The target is a cation transporter from Bacteroidaceae (the sequence may be one domain of it), and the binder is a nanobody.

Target sequence: MSTEINNIILTSTISETISILQSGGANACCNSIDKATGLILDLKVENEVSADDIISVISDLRIVSSMIKKLAPQEEGGEQ

Starting nanobody sequence: EVQLVESGGGLVQAGGSLRLSCVASGISASTAGVAWYRQPPGNERDWVATIMVASKEYADSVKGRFTVSRDNAKNTLYLQMNSLEPEDTATYYCWDYEHSIWGQGTLVTVSS

The two are predicted to dock like this:
């Protein structure tokens, strides 16, 4: 089921994703990106970046990617 | 199948504390991004807090009183609520970022 607002087609998935992003989700996603960016800059000037820290920010970037993908045309059966 | 199940709600007096649990199945809590929302009676669902693998975020109204955490051994995410106020009365839900899955909710009632 989709809704059209100002010539923008909003599926239920897109509408929910926007609602989540507006209520804390955008800040969480941006903070994860900022941490990853900061870690990469630290690697340039430091040797003391732990593997656990790297894995943590990569995991968050995966989650951020999943949120952005929900705003794109969806393929049927998206979970494998 | 991905599922989230909340528990730990109940009746508590103002100033009290409760810990809510969000038990995950079909996904690993160690790599999940999960948000807590609450829906006060007769009102819209409000964001409370988010726990990502590398970060945590809180709504201004709960900052300093609520904390989120995870216990990977129990595949569970927690919302610790301290210094509860009547305005915290709501049904609390956890939501998974990656799969867009809601739990069923657990009711918290804070009496004055």
């Amino acid at each position: 089921m989709s809704t059209e607002i100002n010539n923008i087609i909003l599926t239920s998935t897109i509408s929910e994703t926007i609602s989540i992003l507006q209520s804390g989700g955008a800040n969480a996603c941006c903070n994860s990106i900022d941490k990853a960016t900061g870690l990469i800059l630290d690697l340039k000037v430091e040797n003391e970046v732990s593997a656990d820290d790297i894995i943590s920010v990569i995991s968050d970037l995966r989650i951020v990617s999943s949120m952005i993908k929900k705003l794109a045309p969806q393929e049927e059966g998206g979970e494998q | 199948e991905v599922q989230l199940v909340e528990s730990g709600g109940g009746l508590v007096q103002a100033g009290g504390s409760l810990r809510l649990s969000c038990v995950a199945s079909g996904i690993s809590a160690s790599t999940a991004g999960v948000a807590w929302y609450r829906q006060p009676p007769g009102n819209e669902r409000d964001w409370v807090a988010t726990i990502m693998v590398a970060s945590k975020e809180y709504a201004d109204s709960v900052k300093g009183r609520f904390t989120v955490s995870r216990d990977n051994a129990k595949n569970t995410l927690y919302l610790q609520m301290n210094s509860l106020e009547p305005e915290d009365t709501a049904t609390y839900y956890c939501w998974d970022y990656e799969h867009s899955i809601w739990g069923q909710g657990t009711l918290v009632t804070v009496s004055s």

Every structure and every change in binding reported here was computed, not measured. Residues are numbered sequentially along each chain as shown, not by an antibody scheme.

### Variant 1: E57D

The first parent was the starting design itself. The edit shortened an acidic side chain in CDR2 by one carbon. In the parent, the binder's E57 packed against the target's A28 and hydrogen-bonded to its N31.

The predicted change in binding for E57D was an increase, so the edit was carried forward. D57 kept the hydrogen bond to N31 but lost the packing on A28. Elsewhere, the binder's A54 now packed on the target's K35, while Y37 lost a hydrogen bond to S23 and S55 lost one to S32. The shorter acid evidently still suited polar N31, but these mixed contacts do not explain the gain.

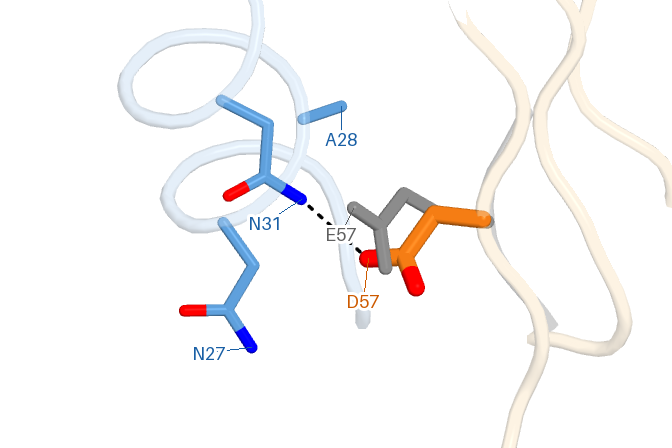
E57D in close-up, with the old side chain in gray, the new one in orange and the target's N27, A28 and N31 in blue. In every panel, a dashed line is a polar contact in that particular model; a bond that most other predictions lack is treated as absent in the text.

### Variant 2: Y97F and S100D

Both edits fell in CDR3. The binder's Y97 packed on the target's G25, I63 and M67, and its backbone hydrogen-bonded to K70. S100 also hydrogen-bonded to K70. The edits removed a hydroxyl at position 97 and put an acid at position 100.

Computed against the parent, the pair was strongly negative for binding, so the parent stayed as it was. The model gave no reliable placement for the new side chains. An acid near a lysine might have been expected to help, so simple charge pairing does not account for the result, and the two edits cannot be judged separately.

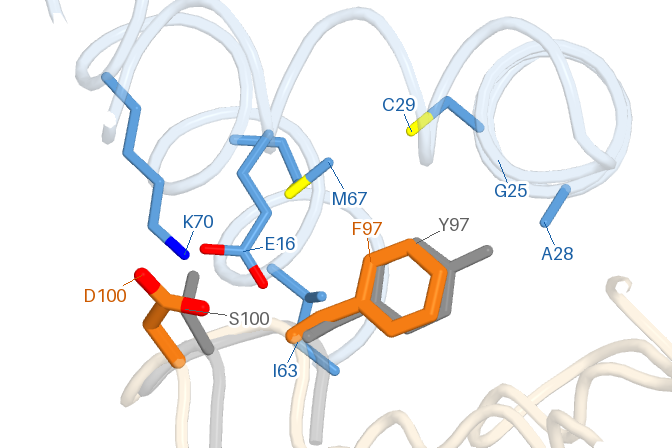
Y97F and S100D in close-up, with the target's E16, G25, A28, C29, I63, M67 and K70.

### Variant 3: T50L

T50 sits in CDR2, where it packed against the target's A28. The edit replaced this small, partly polar side chain with a larger, wholly nonpolar one.

Once T50L was introduced, the interaction between the binder and the target was predicted to weaken greatly, and the parent was kept. No dependable pose emerged, so there are no new contacts to compare. One plausible reason is size: leucine may be too bulky for the space beside A28.

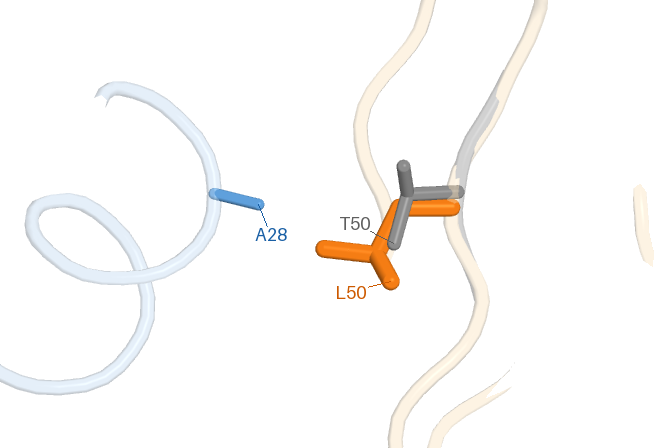
T50L in close-up, with the target's A28.

### Variant 4: A54H

In CDR2, A54 packed on the target's K35, S56 and V57, and its backbone hydrogen-bonded to K35 and D60. The edit exchanged a methyl group for an aromatic ring that can also form hydrogen bonds.

The A54H variant was predicted to bind the target better than the parent, and it became the new parent. H54 kept the packing and the backbone bond to D60, lost the backbone bond to K35, and gained a hydrogen bond to S56. Nearby, the binder's S55 now bonded to D60 through both side chain and backbone, and D57 packed on A28, though Y97 no longer packed on G25. The likely reason is that a larger ring offers this part of the target more to interact with than alanine can.

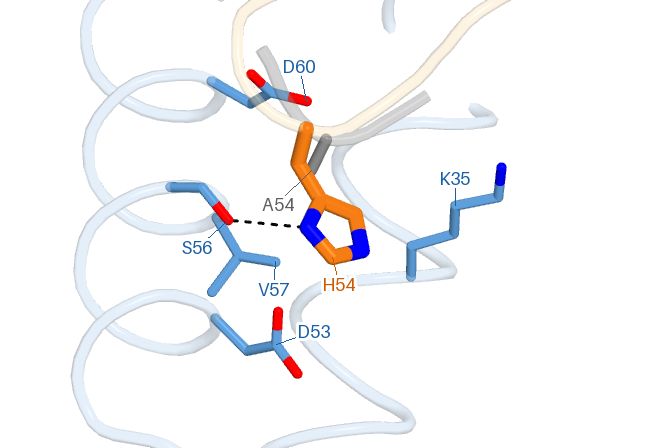
A54H in close-up, with the target's K35, D53, S56, V57 and D60.

### Variant 5: G33R

G33 lies in CDR1. With no side chain to offer, it made only slight contact with the target's I63. The edit introduced a long, positively charged side chain.

For G33R, the predicted change in binding was a large decrease, and the edit was dropped. The model could not place the arginine with any assurance. A plausible reason is that a charged group was poorly suited to a spot next to nonpolar I63.

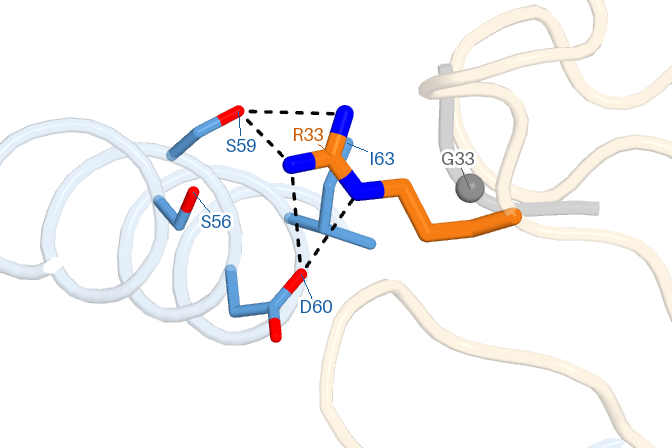
G33R in close-up, with the target's S56, S59, D60 and I63.

### Variant 6: S100I

This edit returned to position 100 in CDR3, alone this time. S100 hydrogen-bonded to the target's K70, and the edit put a branched, nonpolar side chain in its place.

Computed against the parent, S100I was strongly negative for binding, so S100 remained. I100 packed on E16 and K70 but had no hydrogen bond to give. Other contacts shifted both ways: Y37 regained its bond to S23, Y97 packed on G25 again and E98 gained a backbone bond to K70, while Y97 lost its own backbone bond to K70 and D57 its packing on A28. The probable problem is a bulky nonpolar group set against two charged residues.

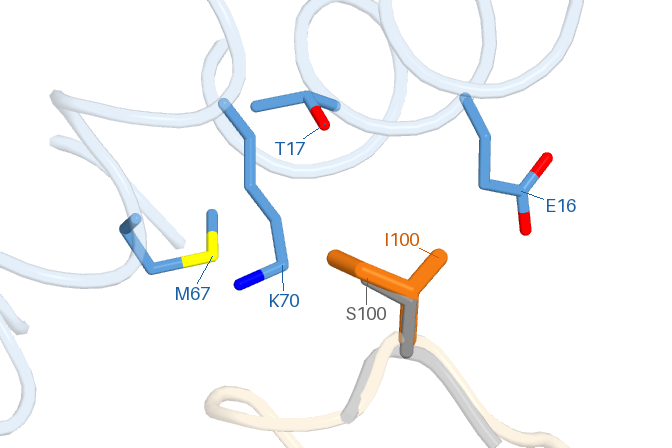
S100I in close-up, with the target's E16, T17, M67 and K70.

### Variant 7: G33L and E98D

One edit gave CDR1 a nonpolar side chain where G33 had only grazed the target's I63. The other shortened an acid in CDR3, where E98 formed a salt bridge with R62 and packed on I63.

Once G33L and E98D were introduced together, the interaction between the binder and the target was predicted to strengthen, and both were carried forward. The binder shifted on the target's surface. L33 packed on I20 and I63, and D98 formed its salt bridge with K70 instead of R62. W47 and T50 gained side-chain hydrogen bonds to the backbone of S23, and M52 packed on C29. In exchange, T31 lost its backbone bond to R62, and Y37 lost its contacts with I20 and the S23 backbone. Leucine's match with two isoleucines is a likely contributor, but the credit cannot be divided between the edits.

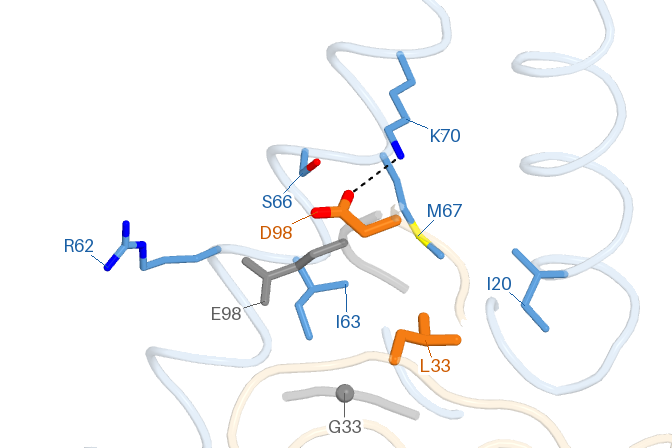
G33L and E98D in close-up, with the target's I20, R62, I63, S66, M67 and K70.

### Variant 8: M52H and W95N

In the shifted pose, the binder's M52 in CDR2 packed on the target's A28, C29, D60 and I63, while W95 in CDR3 packed on E16 and I20. Both edits brought in more polar side chains.

The double variant was predicted to bind the target far worse, and the parent was unchanged. The model offered no trustworthy contacts for either new residue. Losing nonpolar surface at both places may be the reason, though the pair does not show which loss mattered more.

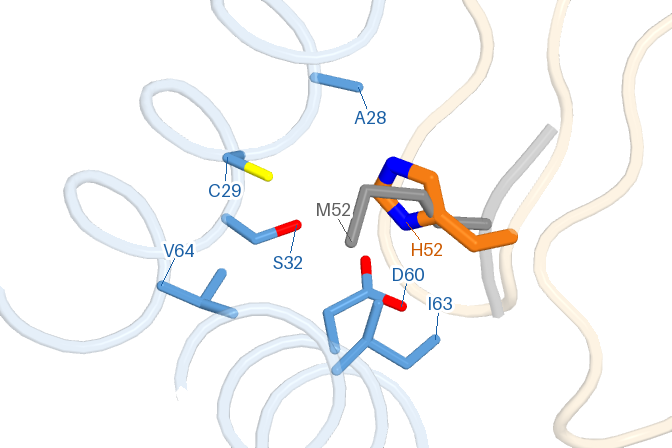
M52H laid onto the parent's pose, with the target's A28, C29, S32, D60, I63 and V64.

### Variant 9: T50E

The side chain of T50 now hydrogen-bonded to the backbone of the target's S23. The edit replaced it with a longer, negatively charged one.

The predicted change in binding for T50E was a large decrease, and T50 was retained. Again the computed pose was too uncertain to read contacts from. Like leucine before it, glutamate is bigger than threonine, which suggests that room is limited here.

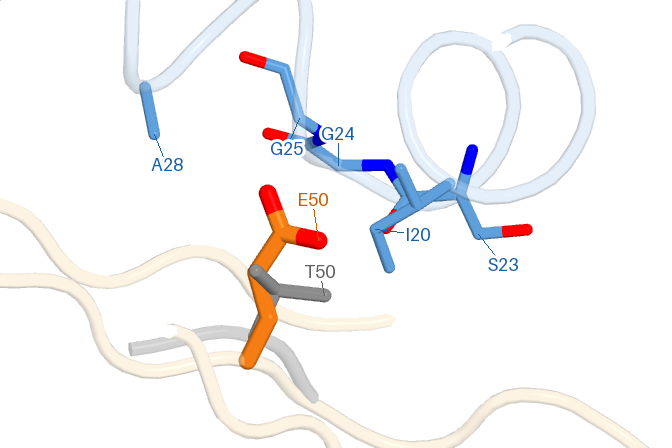
T50E laid onto the parent's pose, with the target's I20, S23, G24, G25 and A28.

### Variant 10: S55N

S55, in CDR2, was well connected. Its side chain hydrogen-bonded to the backbone of the target's A28 and to S32, it packed on A28, and its own backbone bonded to D60. The edit kept the side chain polar but made it larger.

Computed against the parent, S55N was negative for binding, and the parent stood. N55 kept the bonds to S32 and D60 and added packing on N31, but lost the bond to the A28 backbone. That loss is a reasonable candidate for the decline.

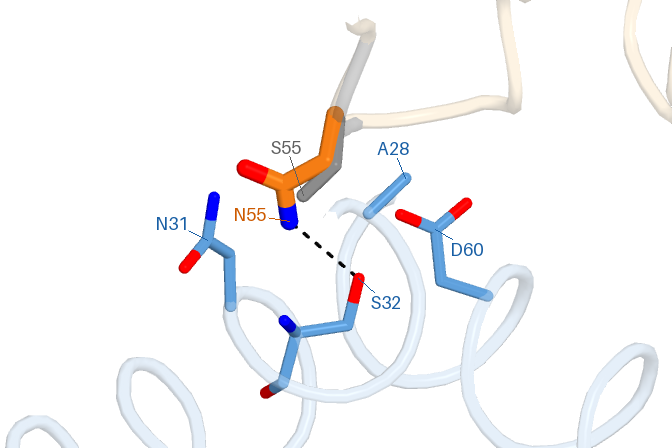
S55N in close-up, with the target's A28, N31, S32 and D60.

### Variant 11: M52Y and S55R

Two CDR2 residues changed together. M52 packed on the target's A28, C29, D60 and I63, and S55 held the contacts just described with A28, S32 and D60. The edits introduced a large aromatic ring and a long, charged side chain.

Once M52Y and S55R were introduced, the interaction between the binder and the target was predicted to weaken greatly, so neither was kept. No credible pose was available. Both new side chains are larger than the old ones, so crowding is a fair guess, but the test does not separate them.

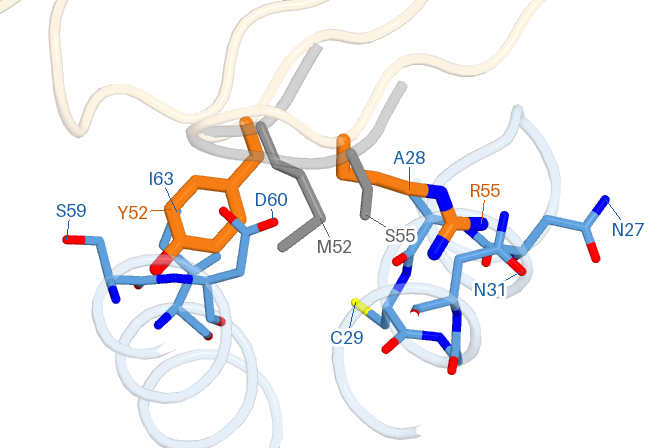
M52Y and S55R laid onto the parent's pose, with the target's N27, A28, C29, C30, N31, S59, D60 and I63.

### Variant 12: D57L

Since the binder's shift, D57 had packed on the target's G24 and N27 and hydrogen-bonded to N27. The edit swapped the acid for a nonpolar side chain.

The D57L variant was predicted to bind the target far worse, and D57 stayed. The new side chain could not be placed convincingly. Because this was a single edit, the loss points to position 57 itself, probably because leucine cannot replace the hydrogen bond to polar N27.

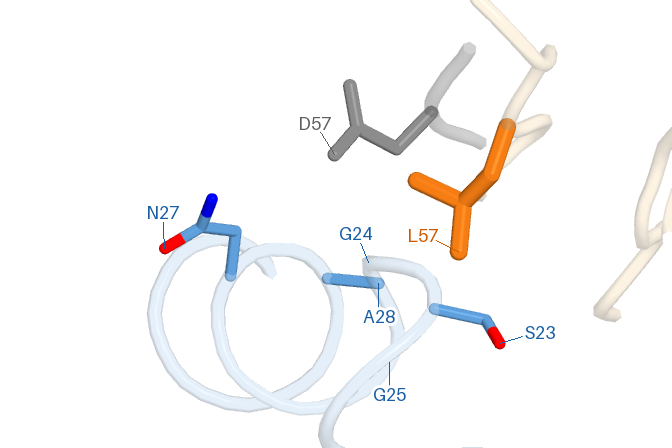
D57L in close-up, with the target's S23, G24, G25, N27 and A28.

### Variant 13: Y97M

Y97, in CDR3, hydrogen-bonded to the target's T17 and packed on T17, I20, M67 and K70. The edit put in a flexible, nonpolar side chain with neither ring nor hydroxyl.

For Y97M, the predicted change in binding was a large decrease, and the tyrosine was kept. M97 still packed on M67 and K70, but its contacts with T17 and I20 were gone, as was the neighboring salt bridge between D98 and K70. Tyrosine's combination of an aromatic ring and a polar hydroxyl probably suited this mixed surface better.

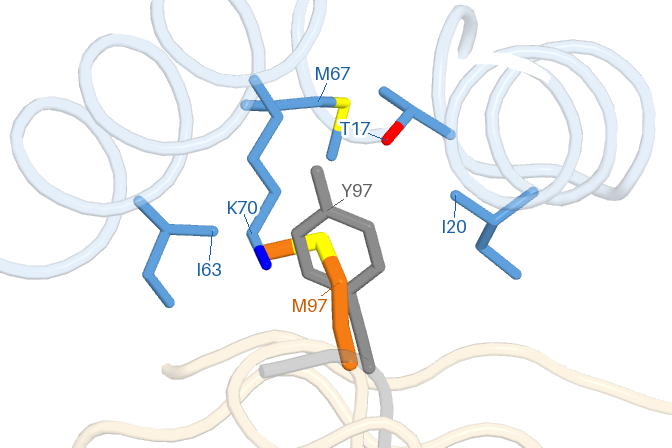
Y97M in close-up, with the target's T17, I20, I63, M67 and K70.

### Variant 14: L33Y and S55R

In CDR1, L33 packed on the target's I20 and I63. In CDR2, S55 bonded to A28, S32 and D60. The edits put a larger, aromatic side chain at the first position and arginine at the second.

Computed against the parent, the pair was strongly negative for binding, so the parent carried on unchanged. The model settled on no firm arrangement. Arginine's bulk and charge may have disrupted the close contacts around S55, but L33Y was never isolated, so its share is unknown.

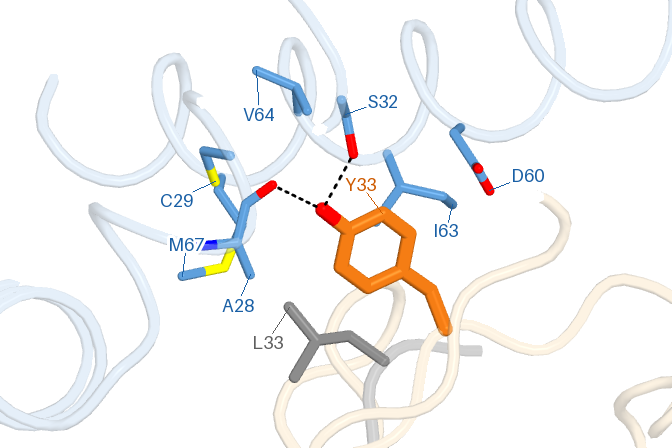
L33Y in close-up, with the target's A28, C29, S32, D60, I63, V64 and M67.

### Variant 15: S55H and D98Y

S55 was edited again, this time to an aromatic residue that can hydrogen-bond. In CDR3, D98, which formed a salt bridge with the target's K70, became an uncharged tyrosine.

Once both edits were introduced, the interaction between the binder and the target was predicted to weaken greatly, and they were discarded. H55 packed on A28, N31, S32 and K35 and bonded to S32 and D60, but not to the A28 backbone. Y98 only brushed I63, S66 and K70. Elsewhere, L33 gained packing on M67, and H54 lost its packing on K35. Tyrosine's inability to form a salt bridge with K70 is a likely factor, though S55H may have contributed.

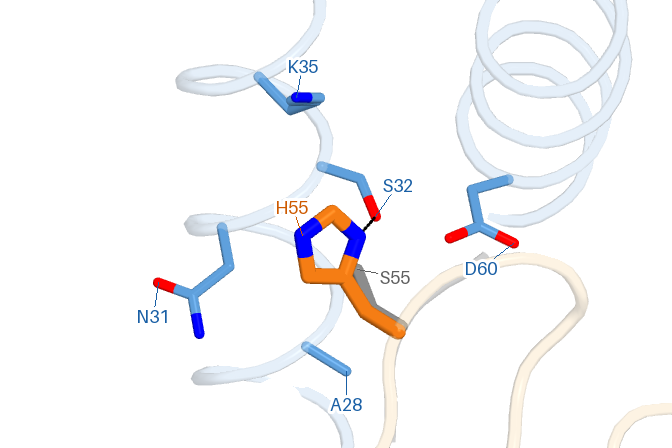
S55H in close-up, with the target's A28, N31, S32, K35 and D60.

### Variant 16: S100A

After the binder's shift, S100 hydrogen-bonded to the target's E16 instead of K70. The edit trimmed away its hydroxyl.

The S100A variant was predicted to bind the target about as well as the parent, which kept its serine. A100 touched E16 only lightly. The hydrogen bond therefore seems to have added little to predicted binding, and a small side chain was tolerated.

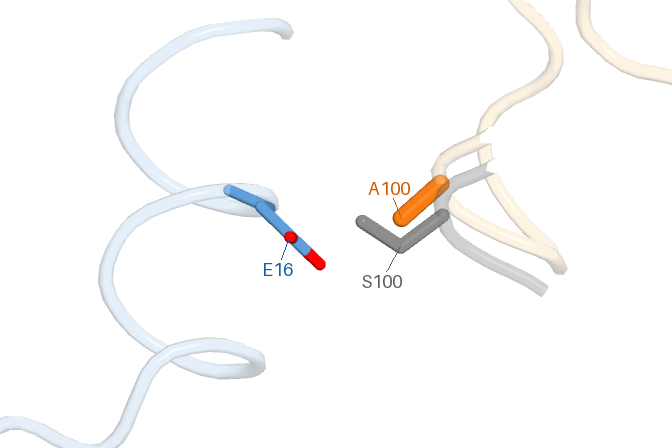
S100A in close-up, with the target's E16.

### Variant 17: H54I and D57Y

Both edits were in CDR2. H54 packed on the target's K35, S56 and V57 and bonded to S56 and D60, while D57 packed on G24 and N27 and bonded to N27. The replacements were a branched nonpolar side chain and a large aromatic one.

The predicted change in binding for the pair was a large decrease, and the parent was retained. No pose was clear enough to interpret. Replacing the compact acid at position 57 may have been costly, as it was with D57L, but the effect of H54I cannot be separated out.

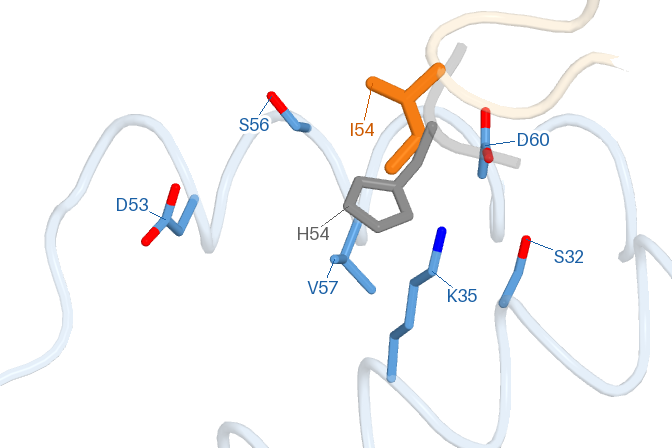
H54I in close-up, with the target's S32, K35, D53, S56, V57 and D60.

### Variant 18: K56L and D57L

K56, in CDR2, made only light contact with the target's A28. Its neighbor D57 held the bond to N27. Both became leucine.

Computed against the parent, the pair was strongly negative for binding, and neither edit was adopted. The new side chains had no well-defined position. D57L had already scored far worse alone, so it could account for this result; what K56L did is unknown.

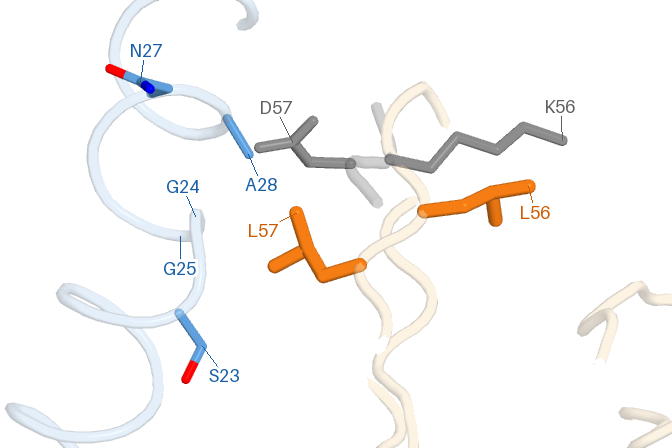
K56L and D57L in close-up, with the target's S23, G24, G25, N27 and A28.

### Variant 19: H54W

This edit tested position 54 alone. H54 packed on the target's K35, S56 and V57, its side chain bonded to S56, and its backbone bonded to D60. Tryptophan offered a larger aromatic surface.

Once H54W was introduced, the interaction between the binder and the target was predicted to persist essentially unaltered, and the parent kept its histidine. W54 lost the bond to S56 but kept the backbone bond to D60, and its packing extended to N31 and S32. The wider packing may have offset the lost hydrogen bond.

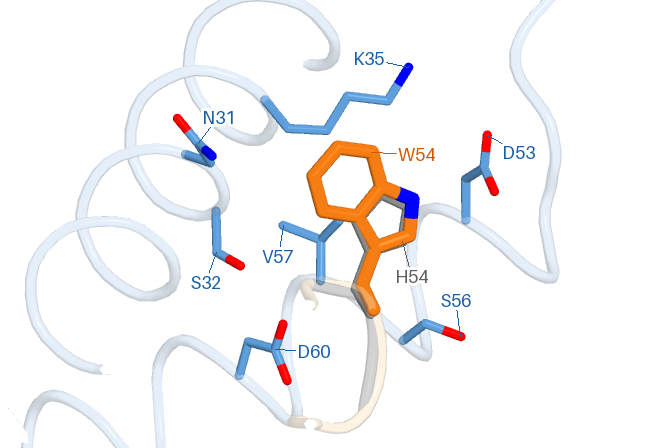
H54W in close-up, with the target's N31, S32, K35, D53, S56, V57 and D60.

### The best design and what this target wants

The overall best was the parent set by variant 7, which carries G33L, A54H, E57D and E98D. It was predicted to bind far better than the starting design.

Final nanobody sequence: EVQLVESGGGLVQAGGSLRLSCVASGISASTALVAWYRQPPGNERDWVATIMVHSKDYADSVKGRFTVSRDNAKNTLYLQMNSLEPEDTATYYCWDYDHSIWGQGTLVTVSS

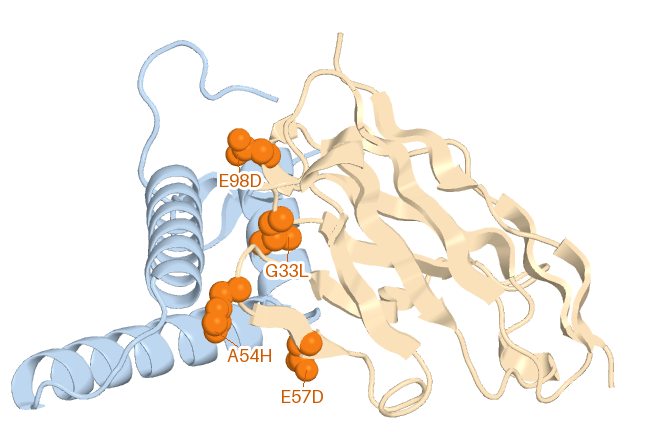
The whole final complex, with the target in pale blue, the binder in pale orange and the side chains that differ from the start shown as orange spheres.

The predictions favor a binder that matches a mixed surface piece by piece. Near the target's I20 and I63, they favor a nonpolar side chain at position 33: leucine came in with a successful pair, while arginine failed alone. M52 and W95 also cover nonpolar surface and are best left alone, although they were only ever changed alongside other residues.

CDR2 needs more exact choices. Position 50 favors small threonine over leucine or glutamate. Position 55 favors serine, whose side chain reaches the A28 backbone; asparagine was worse alone, and arginine and histidine appeared only in losing pairs. Position 57 favors a short acid near N27 and N31, and leucine there should be avoided. Position 54 favors an aromatic side chain, with histidine and tryptophan predicted to do about equally well.

In CDR3, Y97 should keep both its ring and its hydroxyl, though the evidence on the hydroxyl alone comes from a paired edit. An acid at position 98 suits the target's K70, again with the doubt that paired edits leave. Position 100 should stay small: serine and alanine were about equal, while isoleucine was far worse.